A tryptophan on a loop stands out at this site on a clostridial sporulation protein of the YlmC/YmxH family, where nonpolar and charged side chains mingle. The binder is an antibody Fv. All structures and changes in binding here are computed, not measured.

Target: MRLMELKGKEIINIYDGSRLGTLGEGDLIINVETGEIEALVLPGSRGLLSIWGRRQELVIPWEAVHKVGSEVITIDLGPP

Starting design: VH: QVQLQQPGAELVKPGASVKLSCKASGYTFTHYYIHWVKQRPGRGLEWIGRIYPKKGTTKYNEKFKSKATLTVDKPSSTAYMQLSSLTSEDSAVYYCARSPVLNFYEFEYWGQGTTLTVSS VL: QAVVTQESALTTSPGETVTLTCRSSTGDVRDLRFINWVQEKPDHLFTGLIGGTSNRFPGVPARFSGSLIGDKAALTITGAQTEDEAIYFCALLYNSVQVFGGGTKLTVL

Computed backbone of the complex, before any changes:
Amino acid sequence: MRLMELKGKEIINIYDGSRLGTLGEGDLIINVETGEIEALVLPGSRGLLSIWGRRQELVIPWEAVHKVGSEVITIDLGPP
Amino acid sequence: QVQLQQPGAELVKPGASVKLSCKASGYTFTHYYIHWVKQRPGRGLEWIGRIYPKKGTTKYNEKFKSKATLTVDKPSSTAYMQLSSLTSEDSAVYYCARSPVLNFYEFEYWGQGTTLTVSS
Amino acid sequence: QAVVTQESALTTSPGETVTLTCRSSTGDVRDLRFINWVQEKPDHLFTGLIGGTSNRFPGVPARFSGSLIGDKAALTITGAQTEDEAIYFCALLYNSVQVFGGGTKLTVL
Repeated sequence: MRLMELKGKEIINIYDGSRLGTLGEGDLIINVETGEIEALVLPGSRGLLSIWGRRQELVIPWEAVHKVGSEVITIDLGPP
Repeated sequence: QVQLQQPGAELVKPGASVKLSCKASGYTFTHYYIHWVKQRPGRGLEWIGRIYPKKGTTKYNEKFKSKATLTVDKPSSTAYMQLSSLTSEDSAVYYCARSPVLNFYEFEYWGQGTTLTVSS
Repeated sequence: QAVVTQESALTTSPGETVTLTCRSSTGDVRDLRFINWVQEKPDHLFTGLIGGTSNRFPGVPARFSGSLIGDKAALTITGAQTEDEAIYFCALLYNSVQVFGGGTKLTVL
């Protein structure tokens, strides 16, 4: 899978179906010693972002990823 | 109310292992990270690692990867850190702290710490 | 290799506004996006205050606020109280590791 393919996927919390957005113009945090993805950094959105609070970015640890599908990345966060 | 309960002190001998506990209450244990932090006098705070109780997955500061092992017991809502091959450098106060899974750098609630003394 | 720098000590008076700062040795202000402010009171009592630039955690008094000022993250206490006397740490996420500053001892006379 190439980075461009990953950046285009919608991120969805499977617990409540909420849409977090796409990686898009965001970032990756990578462990430079292992080369593994540690986290996705989603850019701030002007839409409904109650989980964002006052934050300009949302950091999603890779271990919260449930599945990387063809069109979506699912994460499992459970209740707040 | 969210609480993280830790024993106040542990006394152990060099070369031994110890298992420090952190009992969580007041929230759904499996839905938040538990982090561990080391504090030595004059040395500040050092992040050891975190555990995601839902999956049992861990992340470690590479500095501590051969020293610390993080586990959980879901039925008792208790997180554990085992420290191996103890030396005097391991004498410190050890905290557990909770963070959300998203923006996992945000340490909201802390235990009161366990003072570990490694002494012959 | 990142070092997080804070004032070692600050003194204020009740009712005054005081600002504590936190800077990364990398000089990259983007590192300040992933910051956490915590308070240590006597007997190892740690409490989270602010996550990210300005997100105040539930139950934290409104006199505590976070911001960016130039190349530094800032914790501002508007109308300091005697109970705010404490050590304040900032921590930031750098290369997948939480890195703590040395802490600022705030004295409220």

Numbering runs sequentially along each chain. Binder residues are marked VH or VL, and unmarked residues are the target's. Edits are made on the working design, the best so far.

## Design 1

Problem: VH Asn103 hydrogen-bonds to the Val59 backbone, VH Glu106 pairs with Arg55, and VL Arg33 with Asp27 and Glu57. With VH N103P + VH E106P + VL R33P, does the binder hold on any differently?

Solution: Yes, its predicted hold is far weaker, so the working design stands. No reliable pose emerges, but prolines probably cannot replace these polar links.

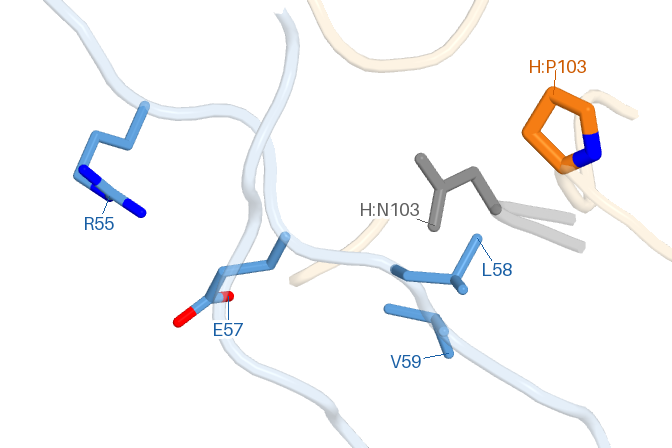
VH N103P near Arg55 and Val59, with the old side chain gray, the new orange and target residues blue. Dashes in these pictures mark polar contacts in a single prediction; some don't hold up in repeat predictions, and the text doesn't count them.

## Design 2

Problem: VH Thr58 has no steady partner, VH Asn103 bonds to Val59, and VH Phe104 covers Ala39, Val59 and Pro61. Is binding preserved, improved or reduced following VH T58V + VH N103P + VH F104D?

Solution: Reduced, by prediction. The pose shifts, the valine grazes Glu63, and the proline and aspartate lose contact. Proline lacks a backbone NH, and aspartate likely suits the nonpolar patch poorly.

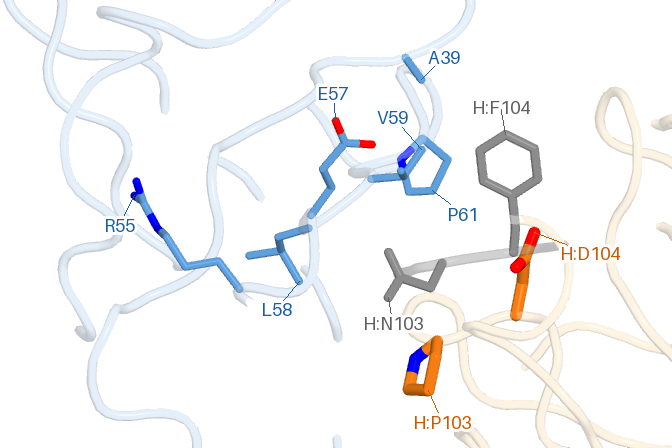
VH N103P + VH F104D near Ala39, Val59 and Pro61.

## Design 3

Problem: VH Asn103 meets Arg55 and Val59, while VL Leu93 grazes Ile29. With VH N103R + VL L93V, would binding get stronger?

Solution: No, it is predicted to weaken greatly. The binder shifts, the arginine only brushes Pro80, and the valine finds no partner. Arginine may be too long for asparagine's backbone bonding.

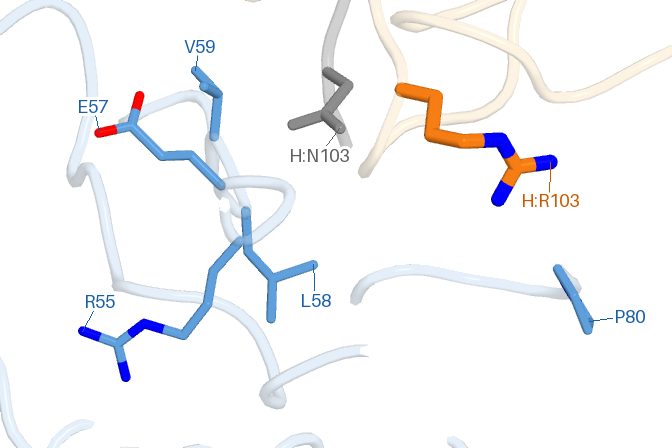
VH N103R with Arg55, Val59 and Pro80.

## Design 4

Problem: VH Lys59 pairs with Glu38, VL Ser96 touches it, and VH Tyr105 rests on Val59. Does VH K59R + VH Y105W + VL S96Y change the hold?

Solution: Yes, the modelled hold loosens. The new residues keep those partners, the arginine adding Glu63 and the tyrosine Ile29. However, the pose shifts and VH Asn103 loses its Val59 bonds, perhaps displaced by the added bulk.

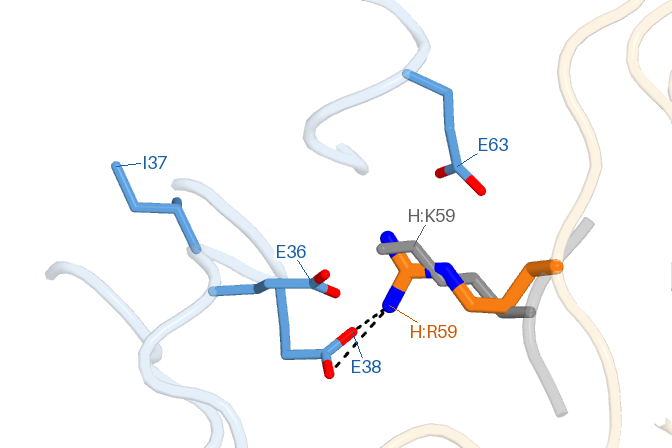
VH K59R near Glu38 and Glu63.

## Design 5

Problem: VH Tyr105 touches Val59, and VL Ser96 touches Glu38. Is binding preserved, improved or reduced following VH Y105V + VL S96R?

Solution: Preserved, by prediction, and the edits are not kept. The valine loses Val59, while the arginine lies against Asn31 and Glu38. Either the tyrosine contributes little or the changes offset each other.

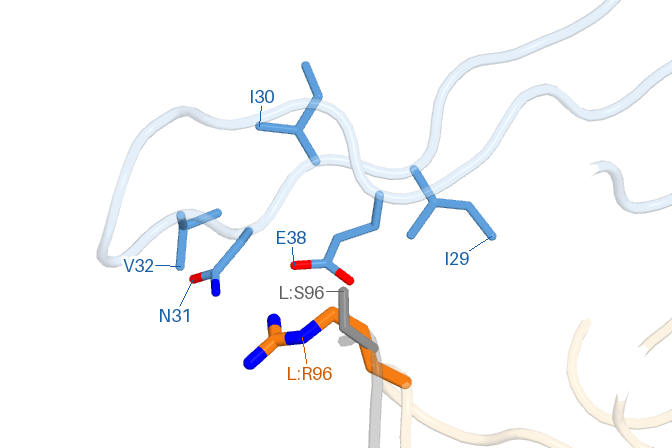
VL S96R near Asn31 and Glu38.

## Design 6

Problem: VH His31 touches Gly78 and Pro79, VL Val29 has no steady partner, and VL Phe34 covers Val41 and Val59. Would VH H31Y + VL V29T + VL F34Y strengthen binding?

Solution: Yes, predicted binding strengthens, making this the working design. VH Tyr31 adds Tyr15 and a hydrogen bond to Asp76. VL Tyr34 meets Ile29 and Val59 and bonds to Glu57, which VL Arg33 releases. The threonine stays unengaged, so the tyrosines, combining rings with hydroxyls, are plausible contributors.

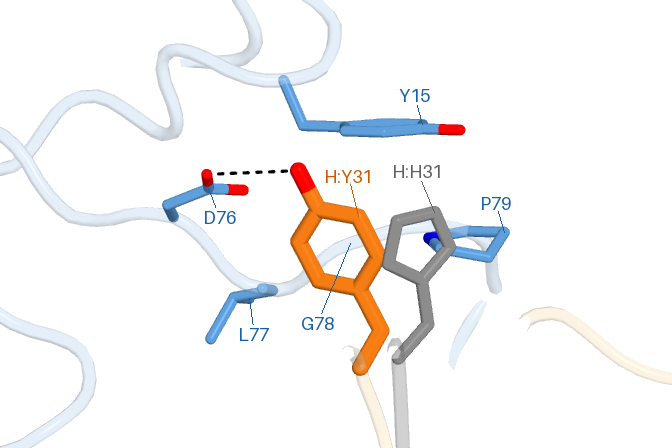
VH H31Y near Tyr15, Asp76 and Pro79.

## Design 7

Problem: VH Tyr31 spans Tyr15, Asp76, Gly78 and Pro79, VH Tyr105 touches Val59, and VL Tyr34 bonds to Glu57. Does VH Y31N + VH Y105R + VL Y34I alter the hold?

Solution: Yes, the computed hold weakens. The asparagine retains only Pro79, the isoleucine only Val59, and the arginine nothing steady. Lost aromatic surface and hydrogen bonds likely share the blame.

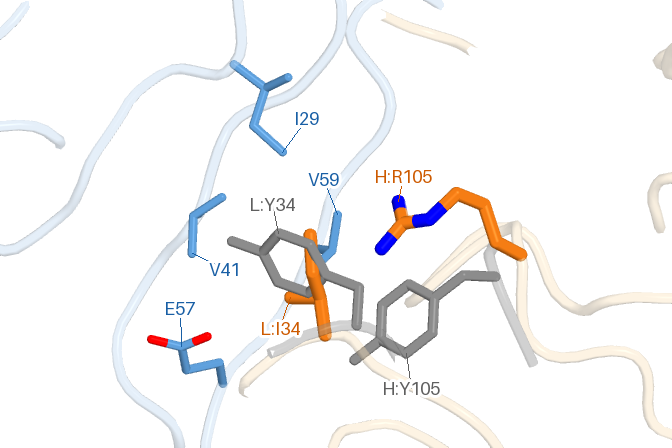
VL Y34I + VH Y105R near Ile29, Glu57 and Val59.

## Design 8

Problem: VH Leu102 nestles among Trp52, Leu58 and Leu77, and VH Phe104 covers Val59 and Pro61. Is binding preserved, improved or reduced following VH L102P + VH F104Y?

Solution: Improved, by prediction, and both edits carry forward. Proline keeps the leucine's partners and may stiffen CDR-H3. The tyrosine retains Pro61 and hydrogen-bonds to Glu38, possibly compensating as VH Lys59 loses its salt bridge there.

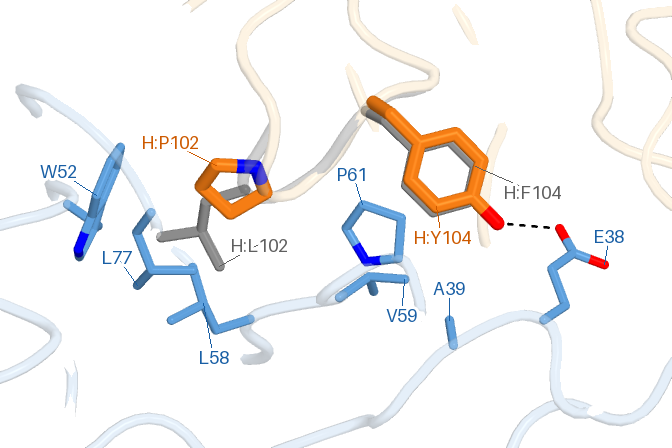
VH L102P + VH F104Y near Glu38, Trp52, Leu58 and Pro61.

## Design 9

Problem: VH Tyr31 touches Tyr15, Gly78 and Pro79, VL Leu93 grazes Glu38, and VL Ser96 bonds to Asn31 and Glu38. Would VH Y31R + VL L93V + VL S96L strengthen binding?

Solution: No, predicted binding stays about the same, so the working design stands. The arginine pairs with Asp76, the valine is unengaged, and the leucine touches serine's partners without hydrogen bonds. Gains and losses may cancel.

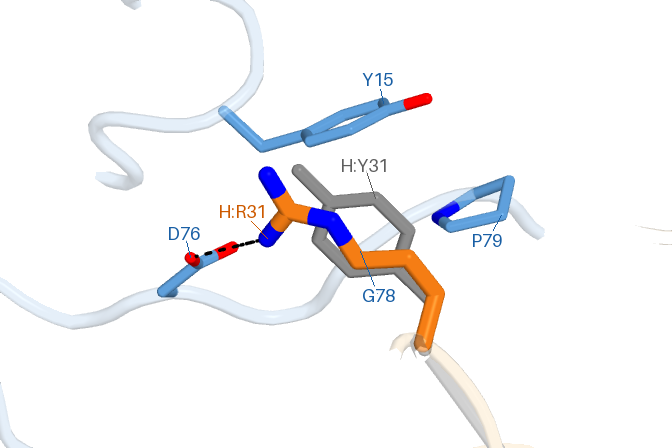
VH Y31R near Tyr15, Asp76 and Pro79.

## Design 10

Problem: VH Asn103 bonds to the Glu57 and Val59 backbone, and VH Tyr104 to Glu38. With VH N103S + VH Y104P, does the binder hold on differently?

Solution: Yes, its predicted grip slackens. The serine bonds to Arg55 instead, and the proline touches Val59 and Pro61 but misses Glu38. Serine is probably too short to substitute for asparagine.

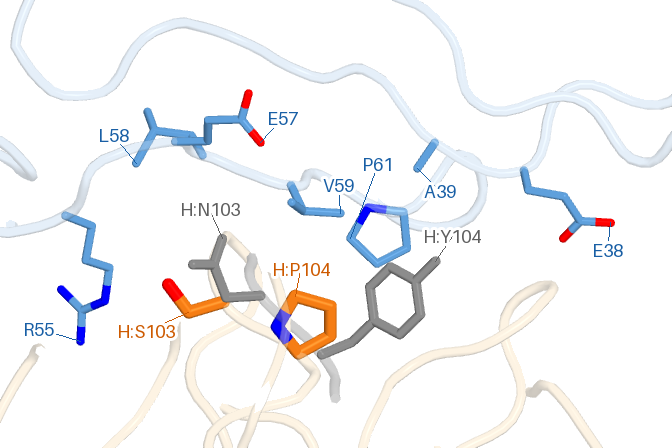
VH N103S + VH Y104P near Glu38, Arg55 and Val59.

## Design 11

Problem: VH Val101 touches Pro61, VH Pro102 sits against Trp52, Leu58 and Leu77, and VH Asn103 bonds to Glu57 and Val59. Is binding preserved, improved or reduced following VH V101I + VH P102E + VH N103S?

Solution: Reduced, by prediction. The isoleucine meets Leu77, glutamate and serine engage Arg55, and both their backbones bond to Val59. This apparently cannot repay losing asparagine's side-chain bonds and the link from VH Tyr104 to Glu38.

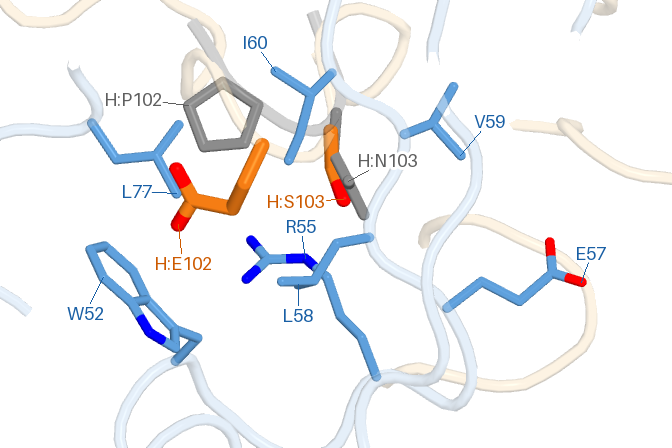
VH P102E + VH N103S near Trp52, Arg55 and Val59.

## Design 12

Problem: VH Tyr33 and VH Thr57 hydrogen-bond to Glu63 on a helix, while VH Phe107 has no steady partner. Would VH Y33F + VH T57I + VH F107L strengthen binding?

Solution: Yes, modelled binding strengthens, and this becomes the working design. The phenylalanine lies against Pro61 and Glu63, the isoleucine against Glu63, and the leucine stays unengaged. Nonpolar contact may suffice because VH Arg50 still balances Glu63's charge, though no edit is isolated.

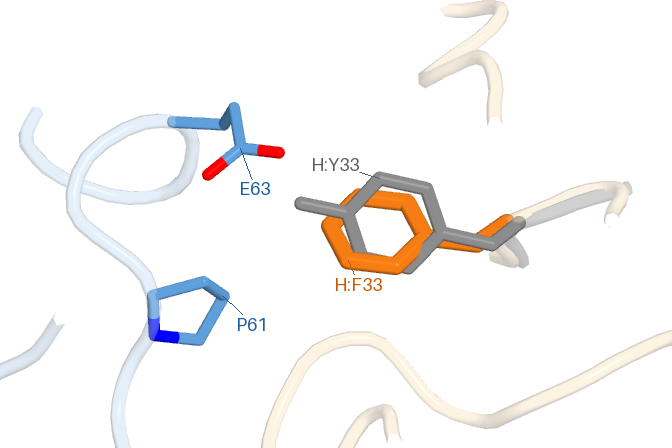
VH Y33F near Pro61 and Glu63.

## Design 13

Problem: VH Tyr31 covers Tyr15, Gly78 and Pro79, VH Pro100 grazes Arg55, and VL Arg56 brushes Arg54. Does VH Y31R + VH P100E + VL R56G change the hold?

Solution: Yes, the computed hold loosens. The arginine keeps tyrosine's partners, the glutamate skims Trp52 and Arg55, and the glycine's backbone bonds to Arg54. VH Tyr104 loses Val59, but the contacts do not clearly explain the decline.

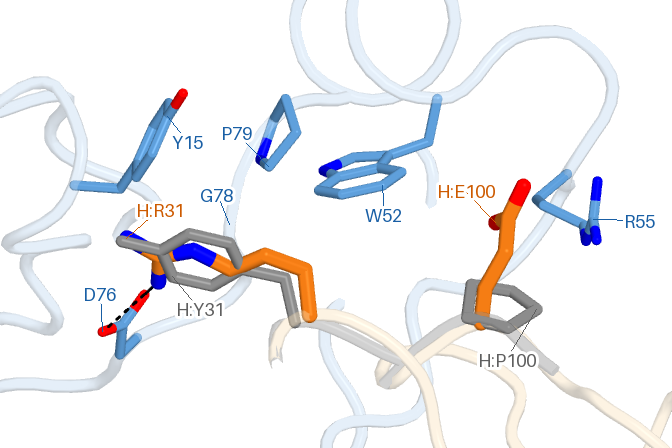
VH Y31R + VH P100E near Tyr15, Trp52, Arg55 and Pro79.

## Design 14

Problem: VH Asn103 bonds to Glu57 and Val59, and VL Ser96 to Asn31 and Glu38. Is binding preserved, improved or reduced following VH N103K + VL S96L?

Solution: Reduced, by prediction. The lysine merely grazes Gln56 and Val59, and VH Glu106 loses Arg55. The leucine keeps serine's neighbours, as in design 9, making lysine the likelier cause.

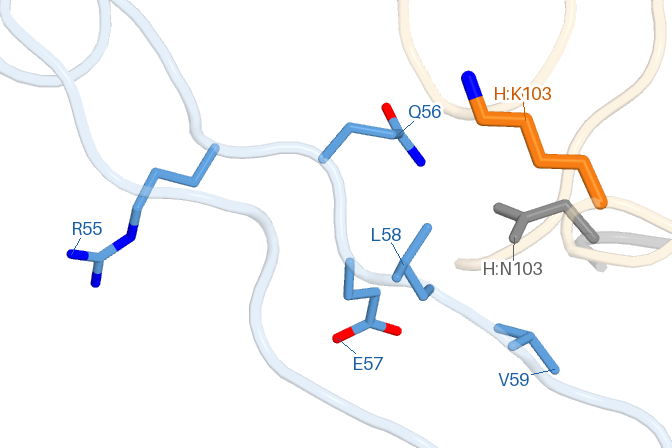
VH N103K near Arg55, Gln56 and Val59.

## Design 15

Problem: VL Tyr34 covers Ile29 and Val59 and bonds to Glu57, while VL Ser96 bonds to Asn31 and Glu38. Would VL Y34M + VL S96L strengthen binding?

Solution: No, predicted binding is about level, and neither edit is kept. Methionine retains Ile29, and leucine touches Asn31 and Glu38. Salt bridges from VL Arg33 to Glu57 and VH Lys59 to Glu38 may offset the lost hydrogen bonds.

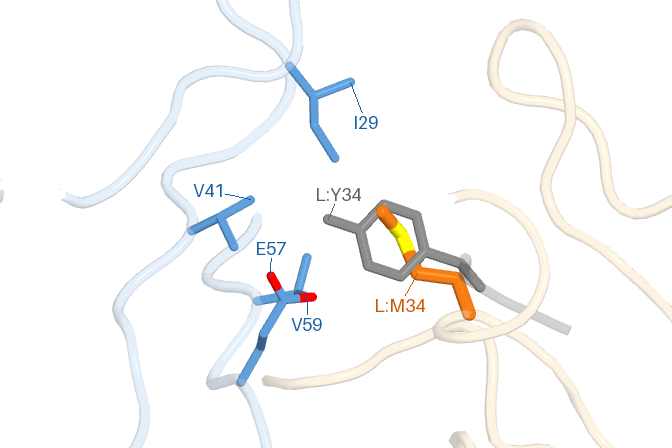
VL Y34M near Ile29, Glu57 and Val59.

## Design 16

Problem: VL Asn95 skims Asn31, Val32 and Glu33, and VL Ser96 bonds to Asn31 and Glu38. With VL N95E + VL S96L, is the hold any different?

Solution: Not really; the prediction is much as before, and the working design stands. The glutamate finds no partner, and the leucine rests against Asn31 and Glu38. This edge appears tolerant.

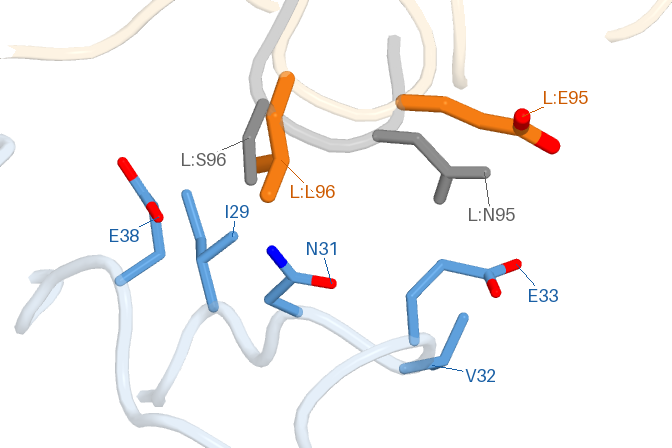
VL N95E + VL S96L near Asn31, Glu33 and Glu38.

## Design 17

Problem: VH Tyr31 touches Tyr15, Gly78 and Pro79, and VH Asn103 bonds to Glu57 and Val59. Is binding preserved, improved or reduced following VH Y31H + VH N103P?

Solution: Reduced, by prediction. Histidine keeps only Pro79 and proline only Arg55. Proline's inability to donate hydrogen bonds probably matters, as may the smaller ring at VH 31.

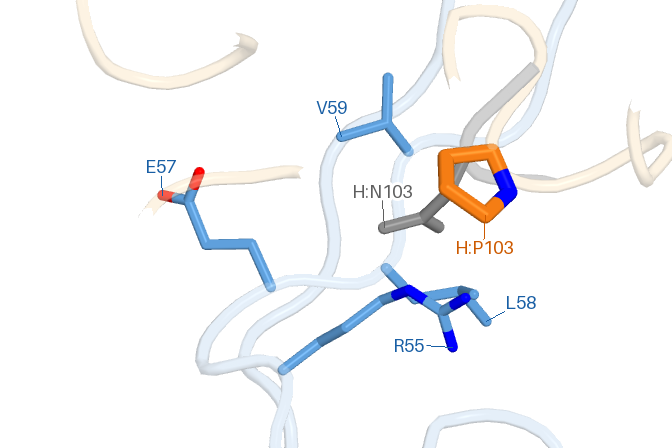
VH N103P near Arg55, Glu57 and Val59.

## What the target wants

Design 12 is the best overall, with predicted binding far better than the start and a confidently modelled interface. It carries the edits from designs 6, 8 and 12.

Final design: VH: QVQLQQPGAELVKPGASVKLSCKASGYTFTYYFIHWVKQRPGRGLEWIGRIYPKKGITKYNEKFKSKATLTVDKPSSTAYMQLSSLTSEDSAVYYCARSPVPNYYELEYWGQGTTLTVSS VL: QAVVTQESALTTSPGETVTLTCRSSTGDTRDLRYINWVQEKPDHLFTGLIGGTSNRFPGVPARFSGSLIGDKAALTITGAQTEDEAIYFCALLYNSVQVFGGGTKLTVL

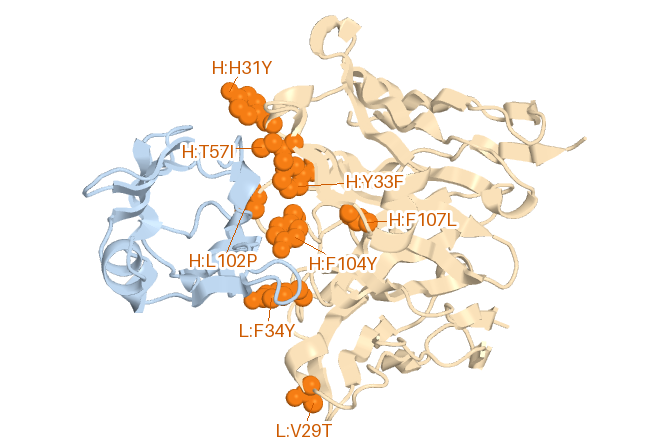
The final complex, with the target pale blue, the binder pale orange and side chains that differ from the start as orange spheres.

The predictions favor a CDR-H3 that bonds to the target strand at Glu57 and Val59 through VH Asn103. Every design replacing it fares worse, although each includes other edits. Beside it, they favor nonpolar VH Pro102 against Trp52, Leu58 and Leu77, VH Tyr104 linking Pro61 and Glu38, and an acid at VH 106 facing Arg55.

Around that core, the favored design has tyrosines at VH 31 and VL 34, nonpolar side chains at VH 33 and VH 57, and positive charges at VH 50 and VH 54 for Glu63 and Asp76. VL 95 and VL 96 seem more forgiving. The predictions argue against proline, serine or long basic side chains at VH 103, and against combinations that remove the aromatic ring at VH 104 or pull CDR-H3 off the strand.